Scientist: The starting design is a 63-residue helical minibinder against an NGN domain-containing protein from Saprospirales.

Target: MLNEEKWHVLQVKPRSEKKVGQRLRDLGFESCVPTQKQLRKWSDRKKLIDVVLFNNYVFVATDQQRRNEVYQVGNIFGYLQFGGRAALLTDKEVAMIKQFGHISEPVSISYDGFSRYDEVEIISGSLTGFRGIVTAVNGATRLQLALPSLHCFANVELKQTEIRRVTAH

Starting binder: SRYEEILQRLLDFFSGEQREQLIEVMKKYPGISLEEFVEKIKEEYGEDFGNRVKNIIEYLLKQ

Modelled complex:
């Protein structure tokens, strides 16, 4: 169907993500700018700040008829593409992304993936049911959750007792 | 130079395959103008990618 709404990715001017997201919602689009409150060092103390997780990205649900209407908002460079095709998020990926603001563990996004560790499934908390790859960094266990449509990974530090290994065939 | 600075900052907006594609065009056509660079990107990788590169270059030129 030419009118099927799908989740697209807009690349936007730096530090305009929330503004673009809100303006899109004002135009009647469903949009998402994932954030998480993270404790950051500031001078000689720590401050809780609201961090945009995907810098320069705004996620928007649109179809082919309204696709170009987004440019009315300003501050948009264009739609993200891979292999000459628009990057489209699955419903599962959007659901995962929306949960990052509801976990206490810091989330960071990386575009260089890891490939050879066993897959695990999260069994507690807001990310229950999602699967990822466990890695170890400086003695800390880190879970890497794939976002294939964005060609990236979200890195989350979790307690090992909150996951289980997925048994290979 | 201002030209080289713009191209280096442009790369910061891309990663993975797209960043490599920009670098390959920079190597294939050294010394071309920013306008010619955008046209080469459009020719090799399509209008949408080229237009996004153009929009980012225009943003960087205002800085």
């Amino acid at each position: 169907m030419l009118n099927e709404e799908k989740w697209h990715v807009l690349q936007v001017k730096p530090r305009s993500e929330k503004k673009v997201g809100q303006r899109l919602r004002d135009l009647g689009f469903e949009s998402c700018v994932p954030t998480q409150k993270q404790l950051r060092k500031w001078s000689d103390r720590k401050k809780l700040i609201d961090v945009v997780l995907f810098n320069n990205y705004v996620f928007v649900a649109t179809d082919q008829q309204r696709r170009n209407e987004v440019y009315q908002v300003g501050n948009i460079f264009g739609y993200l593409q891979f292999g000459g095709r628009a990057a489209l998020l699955t419903d599962k990926e959007v659901a995962m992304i929306k949960q990052f603001g509801h976990i206490s563990e810091p989330v960071s996004i990386s575009y260089d993936g890891f490939s050879r560790y066993d897959e695990v499934e999260i069994i507690s908390g807001s990310l229950t049911g999602f699967r990822g790859i466990v890695t170890a960094v400086n003695g800390a266990t880190r879970l890497q959750l794939a976002l294939p449509s964005l060609h990236c990974f979200a890195n989350v530090e979790l307690k090992q007792t909150e996951i289980r290994r997925v048994t290979a065939h | 130079s201002r030209y080289e600075e713009i191209l280096q900052r442009l790369l910061d907006f891309f990663s993975g395959e797209q960043r490599e594609q920009l670098i390959e065009v920079m190597k294939k056509y050294p010394g071309i103008s920013l306008e010619e660079f955008v046209e080469k990107i459009k020719e090799e990788y399509g209008e949408d990618f080229g237009n996004r590169v153009k929009n980012i270059i225009e943003y960087l030129l205002k800085q």

How does it sit?

Colleague: The structures and binding outcomes here are all predictions, with no measurements behind them. Binder residues F13, R52, N55, I56 and Y59 gather around the target's F77, on a strand. Nearby, the binder's Q18 and D48 hydrogen-bond to target Q81. Each trial mutates the best design so far, the parent.

Scientist: Is Q18→N likely to reinforce the interaction?

Colleague: Yes, it is predicted to, and this becomes the parent. The shorter amide in helix 2 gives up its hydrogen bond to the target's Q81 backbone, but binder E17 now meets target F82 and bonds to the G83 backbone. Shortening may let this helix settle more comfortably.

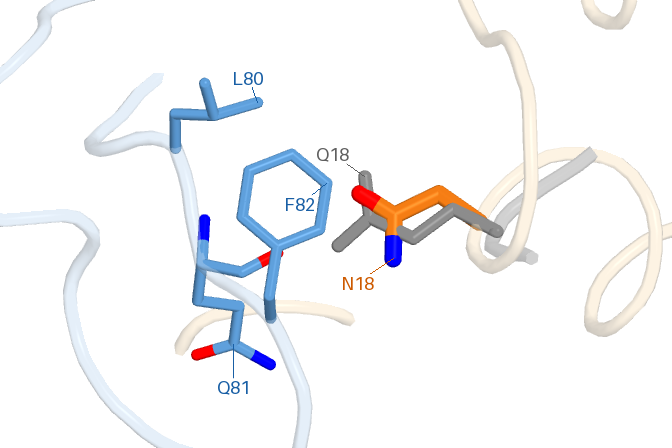
Q18→N, with the old side chain gray, the new one orange, and target L80, Q81 and F82 blue. In every panel, a dashed line is a polar contact in that particular model; the text goes by what most predictions agree on, which may be fewer bonds.

Scientist: Can you tell me whether F14→L + F49→L damages the interface?

Colleague: Yes, predicted binding suffers badly. F14, in a loop, and F49, in helix 4, only graze target Q11 and Q81 respectively, yet the variant has no reliable placement. Those contacts don't explain the loss; perhaps the rings support the binder's fold.

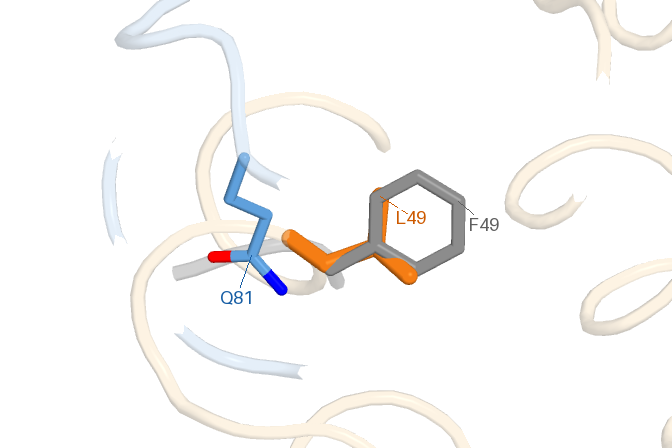
F49→L beside target Q81.

Scientist: Would D48→P be preferred over the parent?

Colleague: No, the parent is expected to bind far better. There, D48 forms a salt bridge with target R67. Proline removes the charge and may distort helix 4, either of which could explain why the docking becomes uncertain.

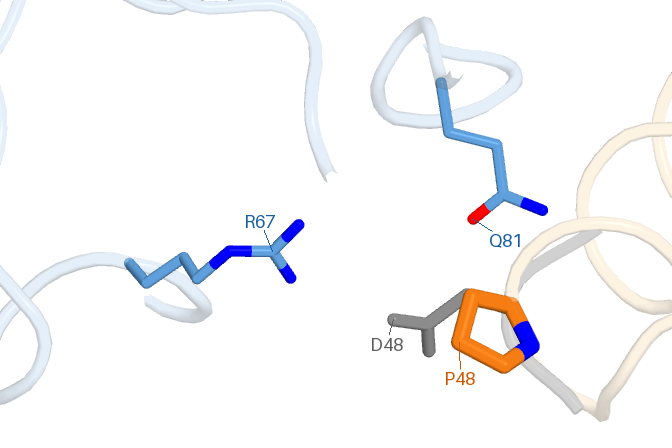
D48→P laid onto the parent's pose, near target R67 and Q81.

Scientist: Is E17→Q + R52→K an upgrade?

Colleague: No, it's a predicted downgrade. Binder Q17 only brushes target F82 and G83, losing the backbone bond. K52 keeps arginine's hydrogen bonds to target Q11 and Y79 but no longer lies against L80. Either loss might outweigh the new packing against target Q11 and Q81.

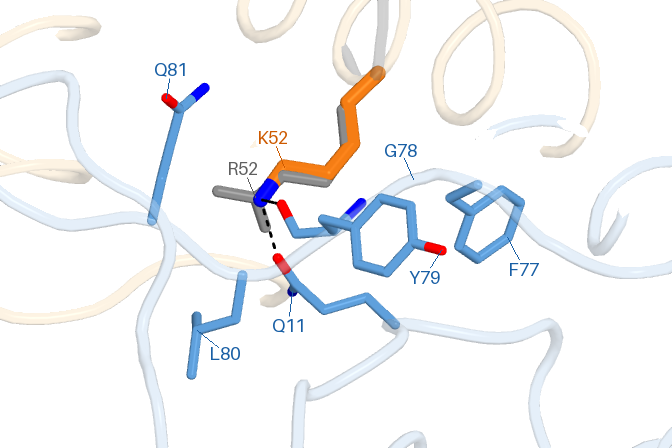
R52→K among target Q11, F77, G78, Y79 and L80.

Scientist: What do you predict for F13→M + Y59→N?

Colleague: Probably much weaker engagement, with no dependable bound arrangement. In the parent, F13 in helix 1 and Y59 in helix 4 both rest on target P14 and F77. Removing both rings plausibly uncovers that nonpolar patch, though this trial can't divide the blame.

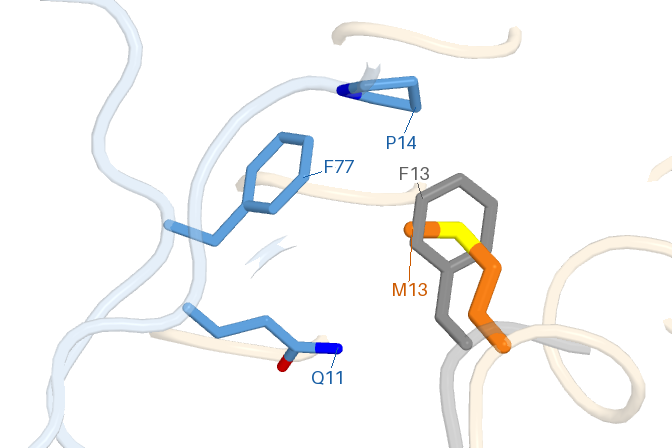
F13→M overlaid on the parent's pose, with target Q11, P14 and F77.

Scientist: Is N18→Y + F49→L bad news for binding?

Colleague: Yes, modelled binding falls sharply. Both parent residues lightly touch the target around Q81, and where their replacements sit is unclear. Tyrosine may crowd that spot, but F49→L also appears in the earlier losing pair and could be responsible.

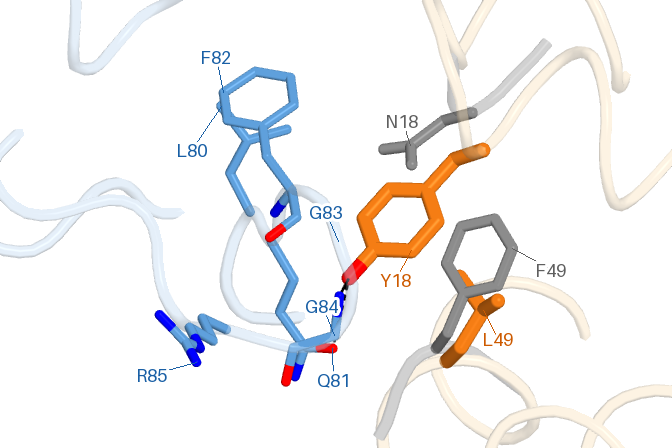
N18→Y + F49→L along target residues L80 to R85.

Scientist: Is the interaction likely to be strengthened by R52→E + Y59→V?

Colleague: No, it is predicted to be severely undermined, leaving no trustworthy pose. Glutamate reverses the charge and cannot donate arginine's hydrogen bond to the target's Y79 backbone. Valine probably lacks tyrosine's reach across target K13, P14 and F77.

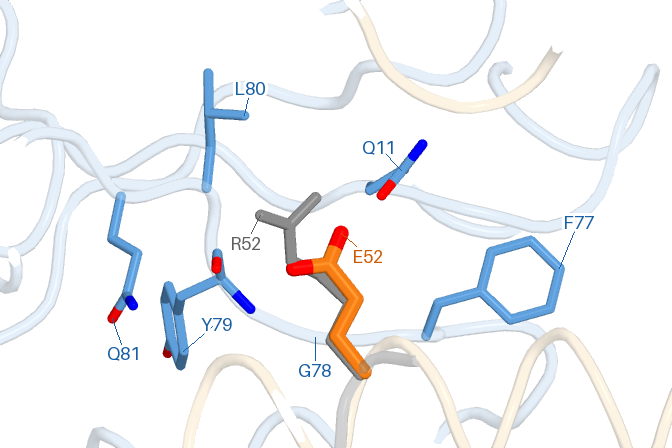
R52→E placed on the parent's pose, facing target Q11 and F77 to Q81.

Scientist: Does F13→L + N55→H harm the interface?

Colleague: Yes, computed binding suffers, and the new contacts are uncertain. The parent's F13 and N55 both touch target F77, with N55 also bonding to its backbone. Leucine stays hydrophobic but lacks a flat face, while histidine may misalign that bond.

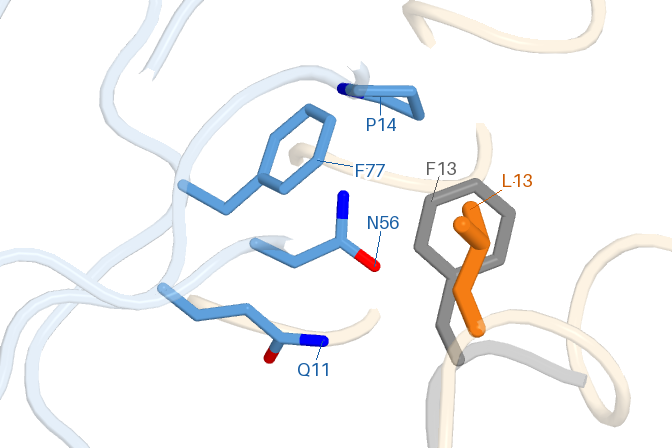
F13→L with target Q11, P14, N56 and F77.

Scientist: Would N18→D + I56→V be favored for engaging the target?

Colleague: No, the parent is predicted to bind better. D18 still skims target L80 and Q81, though no longer F82; V56 keeps contact with target F77; and binder R52 adds packing against target Q11. These small shifts explain little. The added charge or the lost methyl group may be costly.

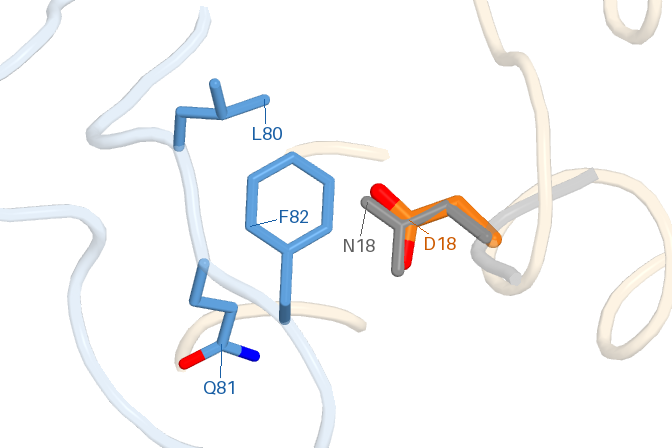
N18→D near target L80, Q81 and F82.

Scientist: Is E17→P + Q21→E a step up?

Colleague: Yes, it's a predicted upgrade, and both mutations join the parent. P17 gives up the bond to target G83 but lies against F82 and H151, while E21 just reaches G83. Binder N18 and F49 gain packing on target F82 and Q81 respectively. Proline often suits the start of a helix and stacks well on aromatic rings, though its share of the gain isn't isolated.

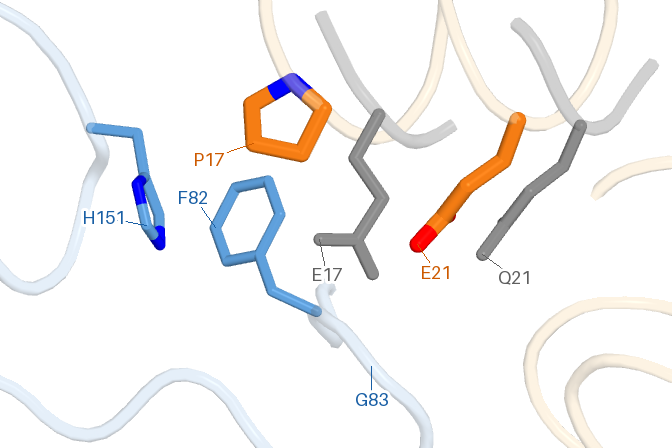
E17→P + Q21→E with target F82, G83 and H151.

Scientist: What consequence do you expect from N18→Q?

Colleague: Probably far weaker engagement. In this parent, N18 bonds to the target's Q81 backbone and touches F82. Glutamine does both and adds packing on Q81, so the contacts don't account for the drop. Still, the predictions prefer the shorter amide in both backgrounds.

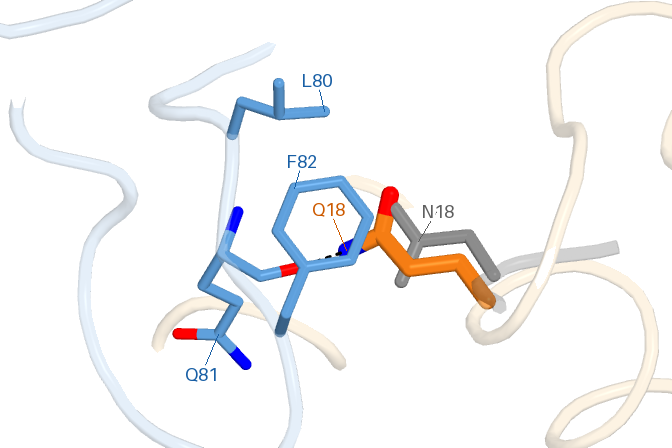
N18→Q beside target L80, Q81 and F82.

Scientist: Frankly, is E21→S + F49→W trouble?

Colleague: Yes, expected binding drops steeply, and the binder finds no convincing position. Serine may fall short of target G83, which E21 only skims. Tryptophan may be too large for the space F49 fills against target Q81.

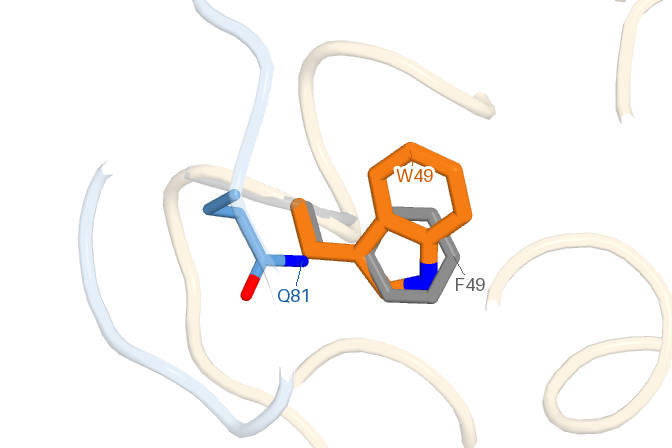
F49→W superimposed on the parent's pose, next to target Q81.

Scientist: Is F13→S + R52→G likely to reinforce binding?

Colleague: No, it is predicted to weaken greatly, with no settled pose. The mutations remove the ring covering target P14 and F77 and the long side chain spanning target Q11 and F77 to L80. Glycine may also loosen helix 4.

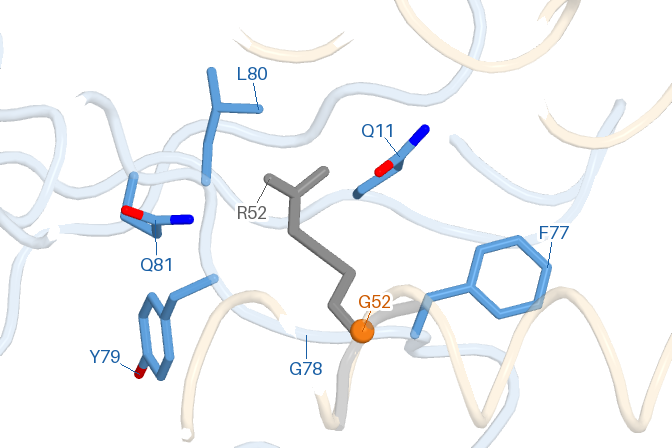
R52→G laid onto the parent's pose, opposite target Q11 and F77 to Q81.

Scientist: Could you say whether N55→L + I56→V damages the interface?

Colleague: Yes, modelled binding suffers heavily, and the placement becomes unreliable. Both parent residues touch target F77, and leucine's side chain cannot replace asparagine's hydrogen bond to that backbone. The smaller valine may contribute too.

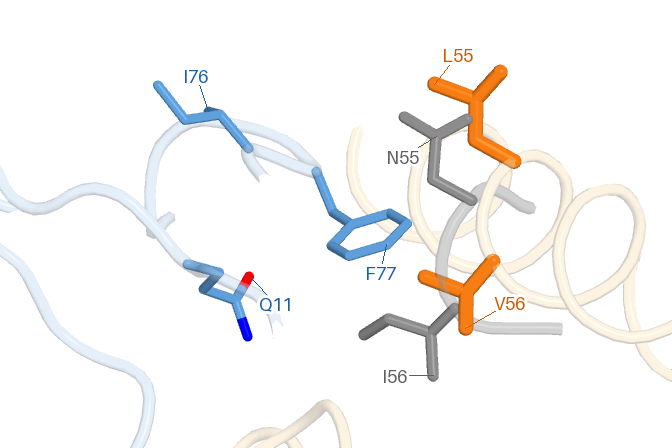
N55→L + I56→V with target Q11, I76 and F77.

Scientist: Would Y59→V alone be preferred over the parent?

Colleague: No, the parent is computed to bind far better, and the variant cannot be placed with confidence. This isolates position 59: a short, branched side chain apparently cannot replace the ring lying across target K13, P14 and F77.

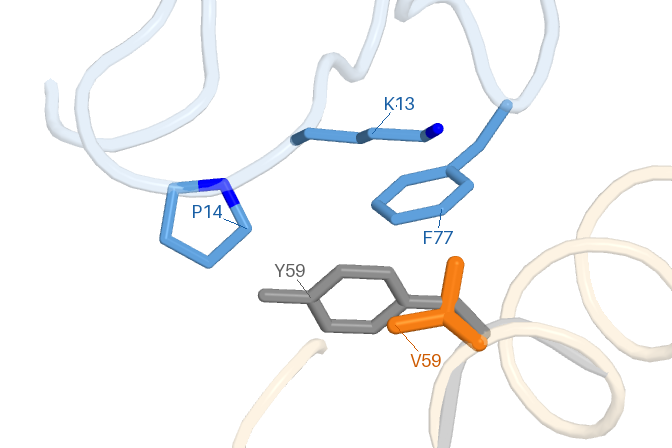
Y59→V overlaid on the parent's pose, with target K13, P14 and F77.

Scientist: Is F13→W + F14→M an upgrade?

Colleague: No, it's a large predicted downgrade, without a clear docking. Tryptophan may overfill F13's place on target P14 and F77. But methionine also replaces a ring that grazes target Q11 and may brace the binder's loop, so the cause stays open.

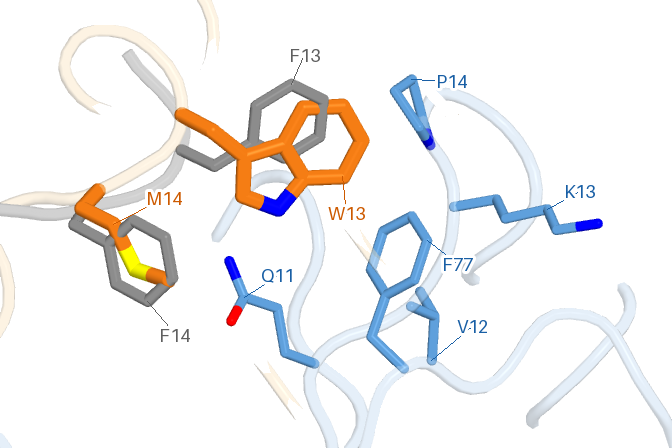
F13→W + F14→M near target Q11 to P14 and F77.

Scientist: What do you predict for S15→K + D48→E?

Colleague: Probably stronger engagement, so both are kept. In the loop, K15 retains serine's contact with target Y111 and adds a hydrogen bond to the backbone of the target's N55. E48 keeps the salt bridge to target R67 and now also touches and hydrogen-bonds to Q81. Binder R52 and the F49 backbone bond to that glutamine too, although F49 loses its packing there, and binder E21 bonds to the target's G83 backbone. Longer side chains plausibly reach more partners, but neither mutation can take sole credit.

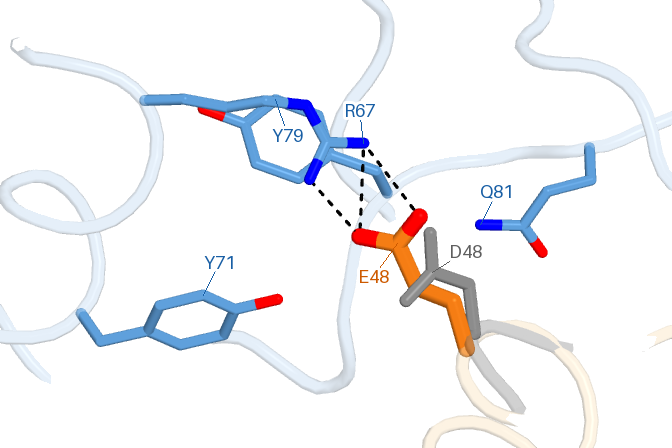
D48→E among target R67, Y71, Y79 and Q81.

Scientist: Which design comes out best overall?

Colleague: The one carrying S15→K + E17→P + Q18→N + Q21→E + D48→E. It is predicted to bind far better than the start, with a confidently modelled interface.

Final binder: SRYEEILQRLLDFFKGPNREELIEVMKKYPGISLEEFVEKIKEEYGEEFGNRVKNIIEYLLKQ

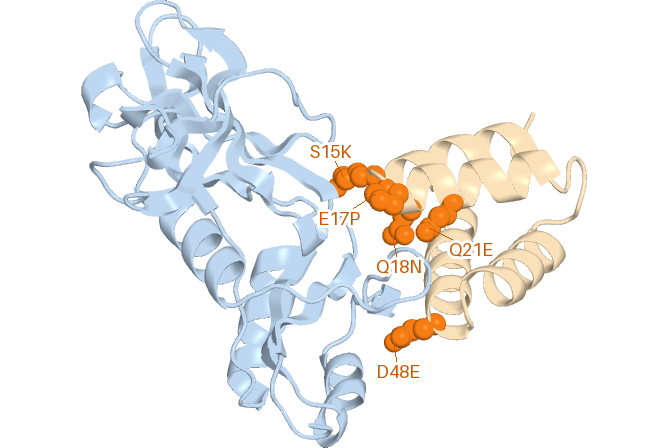
The final complex, with the target pale blue, the binder pale orange, and side chains that differ from the start as orange spheres.

Scientist: So what does this target want from a binder?

Colleague: The predictions favor enclosing the target's F77 and P14. That means aromatic F13 and Y59 on the binder, with hydrophobic I56 alongside, and R52 and N55 hydrogen-bonding to the target's strand backbone. Of these, only Y59 is tested alone.

Around target Q81 to G83, they favor a short, neutral amide at binder position 18, and proline at 17 together with glutamate at 21. They also favor lysine at 15 paired with glutamate at 48, whose acid reaches both R67 and Q81 on the target.

They argue against proline at binder position 48, glutamine at 18 and valine at 59. Every pair that replaces the binder's F13, F14, F49 or R52 also loses predicted binding, so even conservative swaps there deserve caution.